# A nanobody against a Rhizobium transcriptional regulator

Target, a transcriptional regulator from Rhizobium: MNDVGSSRNSLTQKSELEVLAVAAIREHRRLIAADEAVYKEWTRASADPSFSAAVLKSLQDEYVARQKKSEVQQEELSEIIDALGYIPEVPLDKHE

Starting nanobody, numbered sequentially along its chain: DVQLVESGGGLVHPGGSLRLSCAASGRTLGTFNVGWFRQAPGKDREFVAAIRAFSDITYYADSVQGRFTISRDNDKNSVYLQMNSLKPEDTAVYYCAAGRDPPRLPSAGGYPYWGRGTQVTVSS

The predicted pose of the binder on its target:
Amino acid sequence: MNDVGSSRNSLTQKSELEVLAVAAIREHRRLIAADEAVYKEWTRASADPSFSAAVLKSLQDEYVARQKKSEVQQEELSEIIDALGYIPEVPLDKHE
Amino acid sequence: DVQLVESGGGLVHPGGSLRLSCAASGRTLGTFNVGWFRQAPGKDREFVAAIRAFSDITYYADSVQGRFTISRDNDKNSVYLQMNSLKPEDTAVYYCAAGRDPPRLPSAGGYPYWGRGTQVTVSS
């Protein structure tokens, strides 16, 4: 049980956590953008009586499914960040 | 599982400034959407400002646009509300709230975690 081995394992674990955190932050941003698009469509359709009940149900089902996925992903991301101890810098996409 | 504590409230003259802080413990606040809400005596709680997790995207109520600025400092696990050009109408208890539900930033229903509030009084 050498201190060098312990230090190297710790640095390797942090490096691996940072890679996971960066990827998870990018995925989080993609998921939120998709969720907003579906939420917007569902809200618009709910206020317009010309949309059929089948269309409304389909949009609602999609929104619920996306929300569940995003919630799980955000919880996983939060656990990675808690273990890492900081939020790494991840630049926003310039095309936004 | 995240605890929020607001601070920085107080008494200030009209035209003055205050900076509110929302400090978090238990979880990393930068992973949450964070909102500020306020409630004056006899009135419903109203949205003030919000900031999205993992980005600099911010939202403001029309009544505070241009006077208030929300920001975050991940190193201190905190979110701030800089309030400038304060008016008597800004008098209220200010609450910090945190949540993860996408795109409910202005709605109180999207925030399961709330602080206990800090009093802001704008008076001559």

All structures and binding outcomes here are computed predictions, and none is an assay measurement.

## CDR2 and CDR3 near target Glu36

The first variant carries R52L in CDR2, and its predicted binding is unchanged relative to the reference, for now the starting nanobody. Arg52 lies against target Ile32 and forms a salt bridge with target Glu36, whereas leucine holds no steady contact. Binder Asp101 meanwhile gains contacts with target His28 and Ile32, including a hydrogen bond to the histidine, which may offset the loss. The reference stays.

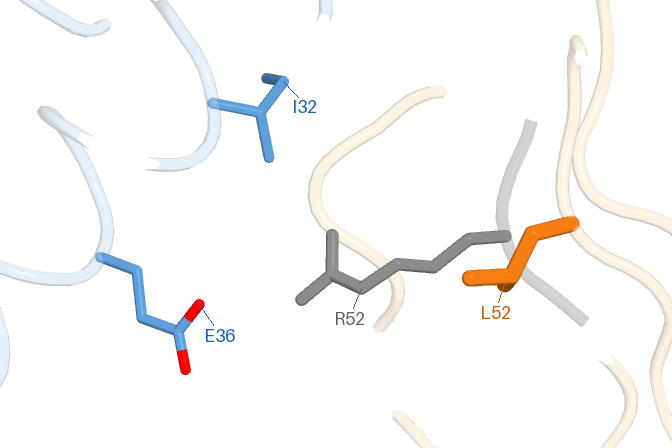
R52L beside target Ile32 and Glu36, with the old side chain gray, the new one orange and target residues blue. Throughout, dashed lines are the polar contacts of just the one model drawn; a bond that most other predictions lack is treated as absent in the text.

Once R52A, F54P and P103V are made together, the predicted interaction is undermined, and the variant is dropped. It has no reliable placement on the target. In the reference, Phe54 of CDR2 nestles against target Ile25, His28, Leu77 and Ile87, with a backbone hydrogen bond to Arg29. Losing that ring is a plausible cause, but Arg52 and the CDR3 residue Pro103 go too, so no single replacement can be blamed.

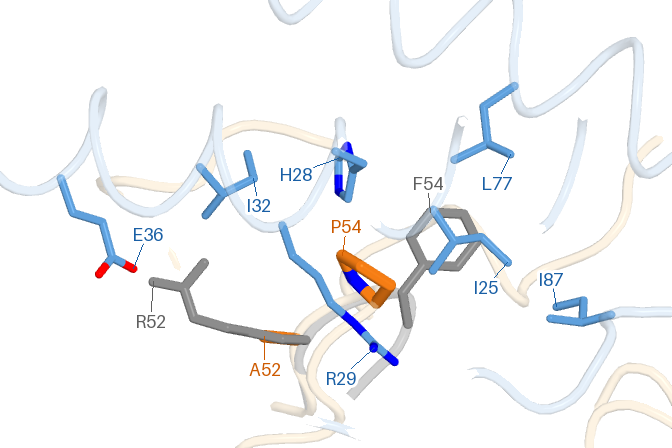
F54P and R52A laid onto the earlier pose, near target Ile25, His28, Arg29, Ile32, Glu36, Leu77 and Ile87.

Modelled engagement by the P103K variant wanes, and proline stays. Pro103 only grazes target Glu36 and Tyr63, yet with lysine there the complex cannot be placed with confidence. Such light contacts explain little; the rigid proline may help shape CDR3.

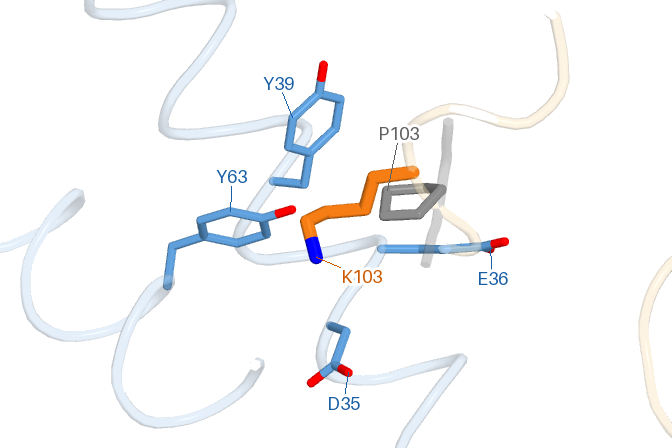
P103K laid onto the earlier pose, near target Asp35, Glu36, Tyr39 and Tyr63.

## CDR3 facing target Gln67 to Ser78

For D101A, predicted binding is greatly improved, and this variant becomes the reference. Asp101 only brushes target Gln67, and alanine only brushes target Glu71. The gains appear elsewhere: binder Asn33 hydrogen-bonds to target Gln74, Arg52 to target Gln67, and binder Tyr59 settles against target Glu36. Removing a negative charge near an acidic surface probably lets the loops seat better.

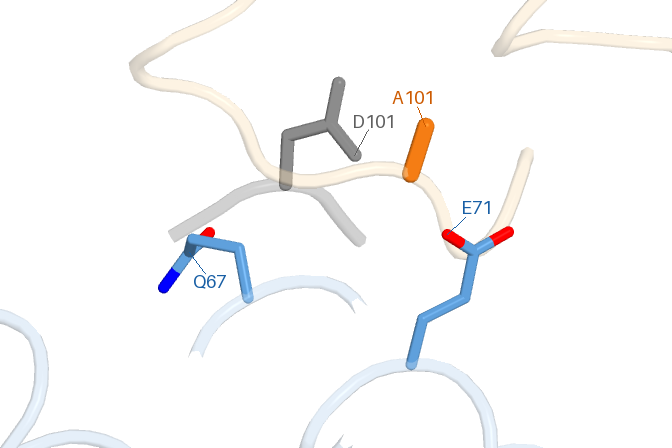
D101A near target Gln67 and Glu71.

Once R100F is added, the predicted interaction is strengthened, and the reference now carries D101A and R100F. Arg100 lies along target Glu71, Gln74 and Glu75 and hydrogen-bonds to Ser78. Phenylalanine gives up that bond and rests on Gln74, Glu75 and Ser78, suggesting that a flat, nonpolar ring suits this helix face despite its polar residues. Binder Thr28 regains two hydrogen bonds to target Asp82. The bonds from Arg52 to target Gln67 and from Tyr59 to target Glu36 are lost, as is a contact between Phe54 and target Ile81.

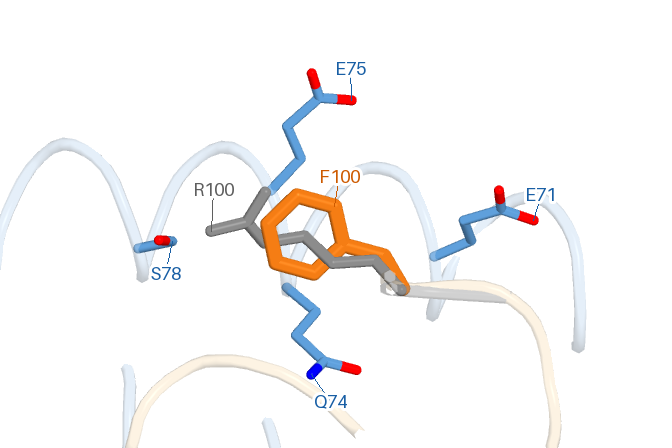
R100F beside target Glu71, Gln74, Glu75 and Ser78.

Modelled engagement by the F100Y variant wanes, so phenylalanine is kept. Tyrosine covers the same three target residues and also reaches Glu71, but its hydroxyl gains no hydrogen bond, and binder Thr28 loses its backbone bond to target Asp82. The extra polar group may cost more to bury than it returns.

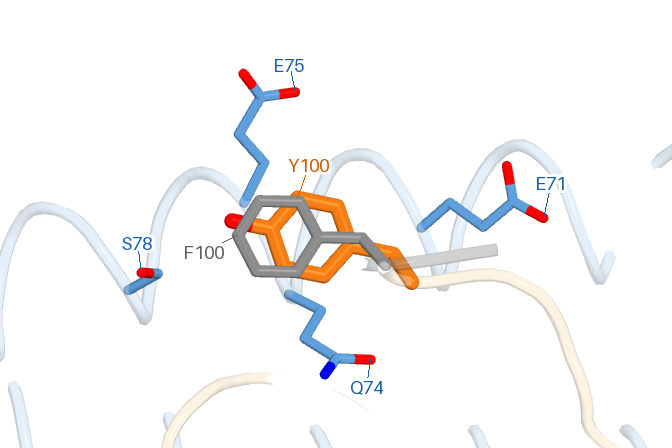
F100Y beside target Glu71, Gln74, Glu75 and Ser78.

## Position 52 and the neighbouring CDR3

For R52L on the current reference, predicted binding is unchanged, and arginine stays. Here Arg52 simply leans on target Ile32. Leucine hardly reaches that residue, while binder Phe54 recovers its contact with target Ile81. Two neutral results suggest that the arginine contributes little that cannot be made up nearby.

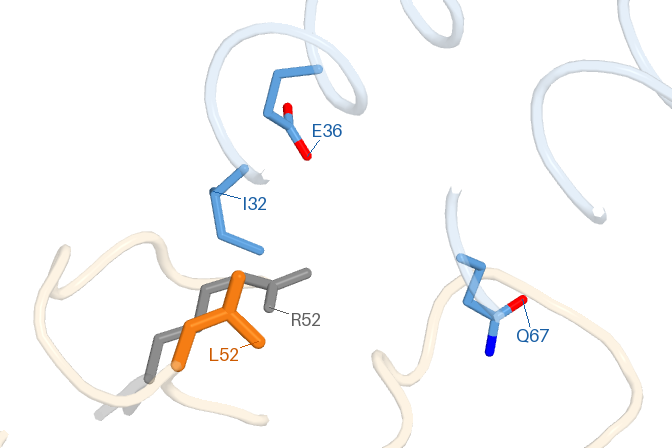
R52L near target Ile32, Glu36 and Gln67.

Once R52D, F100W and R104N are combined, the predicted interaction is severely undermined, and none is kept. Asp52 trades target Ile32 for a hydrogen bond to His28. Trp100 spans target Glu71, Gln74, Glu75 and Ser78, bonding to the serine. In CDR3, Asn104 bonds to target Tyr63 but abandons the arginine's packing on Glu36 and Tyr39 and its salt bridge to Glu36. Binder Thr28 and Thr31 also lose their bonds to target Asp82 and Ser78, respectively. The shift toward negative charge may hurt on this acidic surface, though the three effects cannot be separated.

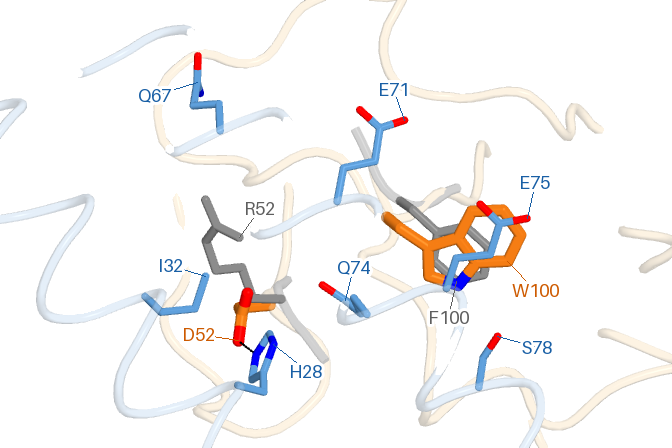
F100W and R52D near target His28, Ile32, Gln67, Glu71, Gln74, Glu75 and Ser78.

## CDR1 and the adjoining loops

Modelled engagement by the F32S variant wanes sharply, and it is set aside. Binder Phe32, in CDR1, only skims target Gln74 and Ser78, and serine skims Gln74 alone. Yet binder Thr28 loses both bonds to target Asp82 and its contact with Ile87. New contacts from Tyr59 to target Glu36 and from binder Leu105 to target Val64 and Gln67 do not compensate. The ring probably supports CDR1 from within.

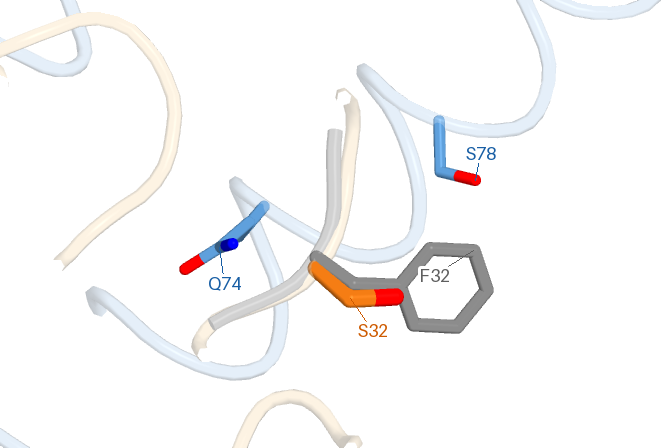
F32S near target Gln74 and Ser78.

For R27Y, predicted binding is greatly weakened, and the reference stands. Arg27 of CDR1 forms a salt bridge with target Asp82 and a hydrogen bond with Ser78. Tyrosine offers bulk and a hydroxyl but no positive charge, and the variant finds no dependable binding position.

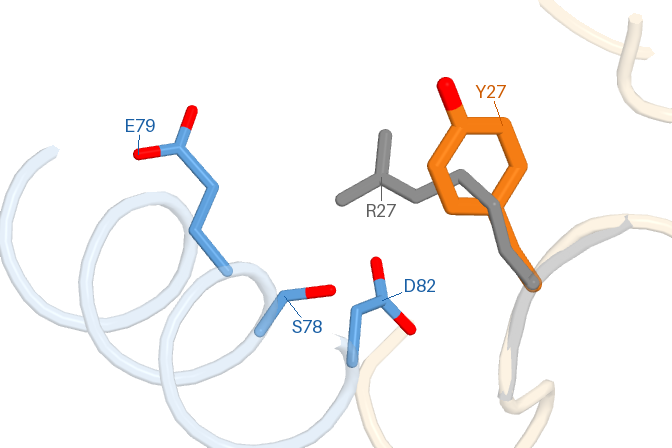
R27Y laid onto the earlier pose, near target Ser78, Glu79 and Asp82.

Once R27S is made, the predicted interaction is severely undermined, again with no trustworthy pose, and Arg27 is retained. Serine is short as well as neutral. Since a large and a small polar residue fare alike, the likely requirement is arginine's charge and reach toward target Asp82.

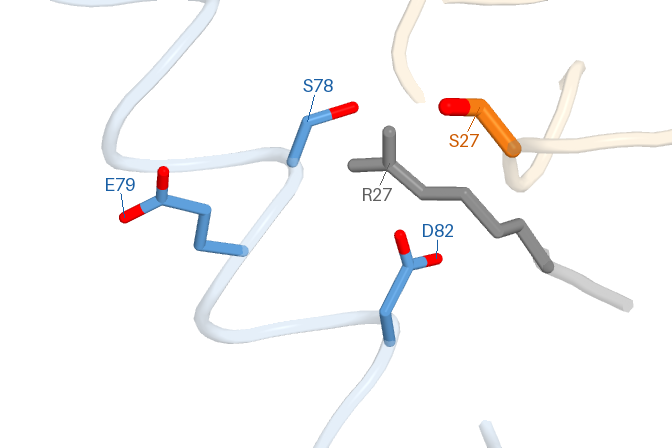
R27S near target Ser78, Glu79 and Asp82.

Modelled engagement by the variant combining R52L, F100L and P102G wanes, and it is discarded. Leu52 makes only glancing contact with target Ile32. Leu100 touches target Glu71, Gln74 and Glu75 but misses Ser78, and Gly102 gives up most of the proline's contact with target Gln67. R52L alone is neutral, which points toward the lost ring, a looser CDR3, or both.

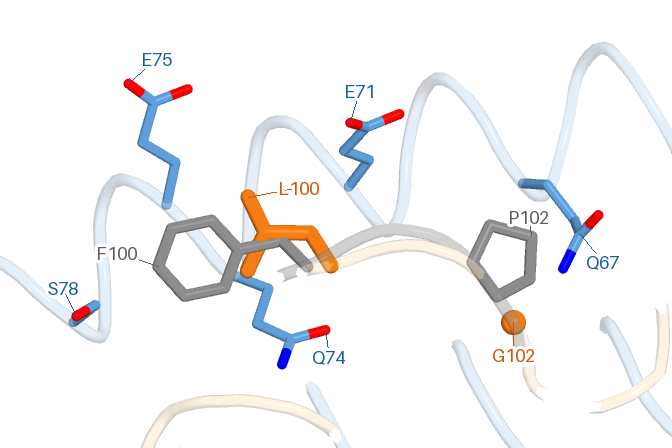
F100L and P102G near target Gln67, Glu71, Gln74, Glu75 and Ser78.

For T31N in CDR1, predicted binding is greatly weakened, so threonine stays. Thr31 fits against target Ser78 and Ile81, hydrogen-bonds to Ser78, and makes a backbone bond to Gln74. Asparagine keeps the backbone bond and gains one to target Asp82, but loses the Ile81 contact and the Ser78 bond. Binder Arg27 also loses its bond to target Ser78, and Thr28 its backbone bond to target Asp82. The longer amide seems to fit poorly here.

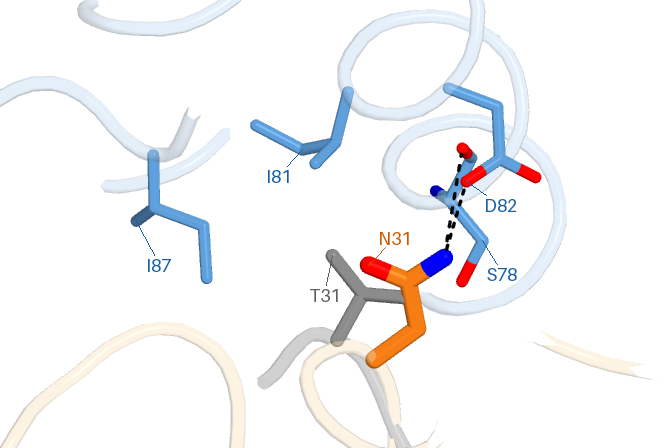
T31N near target Ser78, Ile81, Asp82 and Ile87.

Once T31V is made, the predicted interaction is preserved, and the reference stays as it is. Valine shares threonine's branched shape and keeps the packing on target Ser78 and Ile81 and the backbone bond to Gln74. Shape therefore seems to matter more than the hydroxyl. Binder Tyr59 gains a bond to target Glu36, while Thr28 loses both bonds to target Asp82, so losing those need not be costly in itself.

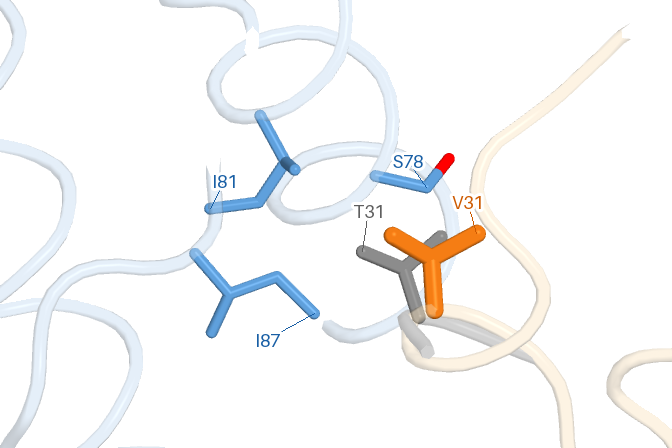
T31V near target Ser78, Ile81 and Ile87.

## Position 33 and the later part of CDR3

Modelled engagement by the variant with N33Q, R104W and G110S intensifies, and all three enter the reference. Gln33 in CDR1 keeps the asparagine's hydrogen bond to target Gln74, and position 110 in CDR3 has no steady target contact before or after. Trp104 gives up the arginine's salt bridge to target Glu36 but spreads across Ile32, Asp35, Glu36 and Tyr39. Binder Phe54 also regains target Ile81. The broad indole is an appealing explanation, although no variant isolates it.

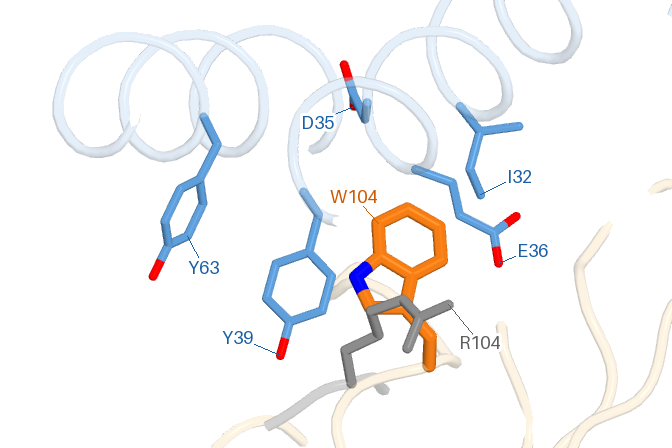
R104W beside target Ile32, Asp35, Glu36, Tyr39 and Tyr63.

For P106R in CDR3, predicted binding is unchanged relative to the reference, and proline is kept. Neither side chain makes steady contact with the target, so the added positive charge apparently has no partner within reach.

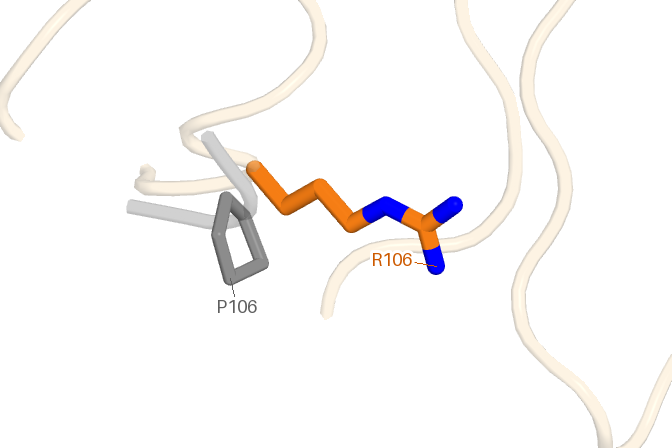
P106R, with no target residue close enough to be drawn.

## What the predictions favor

The best design overall carries N33Q, R100F, D101A, R104W and G110S. It has a confidently modelled interface and far better predicted binding than the starting nanobody.

Final sequence: DVQLVESGGGLVHPGGSLRLSCAASGRTLGTFQVGWFRQAPGKDREFVAAIRAFSDITYYADSVQGRFTISRDNDKNSVYLQMNSLKPEDTAVYYCAAGFAPPWLPSAGSYPYWGRGTQVTVSS

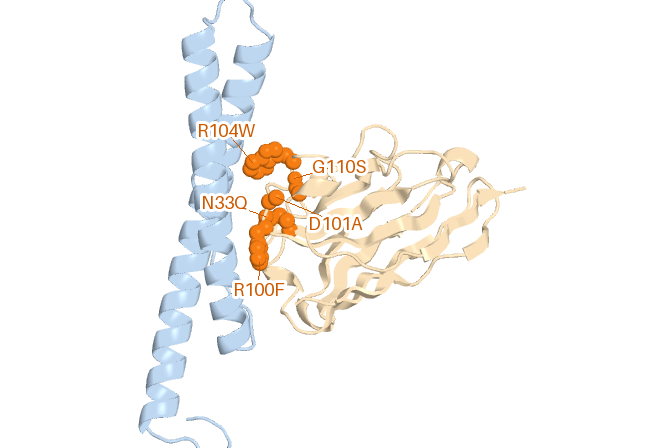
The final complex, target pale blue and binder pale orange, with side chains that differ from the start as orange spheres.

In CDR1, the predictions favor arginine at 27 to pair with target Asp82, a small branched residue at 31 against target Ser78 and Ile81, and phenylalanine at 32, probably as loop support. Thr28 adds contacts with target Ile81, Asp82 and Ile87, and an amide at 33 bonds to target Gln74. In CDR2, Phe54 covers the largely hydrophobic target patch around Ile25, Leu77, Ile81 and Ile87, though it is never replaced alone. Position 52 accepts arginine or leucine.

In CDR3, the predictions favor phenylalanine at 100 on the target helix around Gln74 to Ser78, alanine at 101, and keeping Pro103. With less certainty, they favor Pro102 against target Gln67 and tryptophan at 104 over target Ile32 to Tyr39.

The choices to avoid are a neutral residue at 27, asparagine at 31, serine at 32, tyrosine at 100, aspartate at 101 and lysine at 103. Although this target surface is acidic, positive charge is clearly favored only at position 27; elsewhere the modelled gains come with removing an acid or laying aromatic rings against the helices.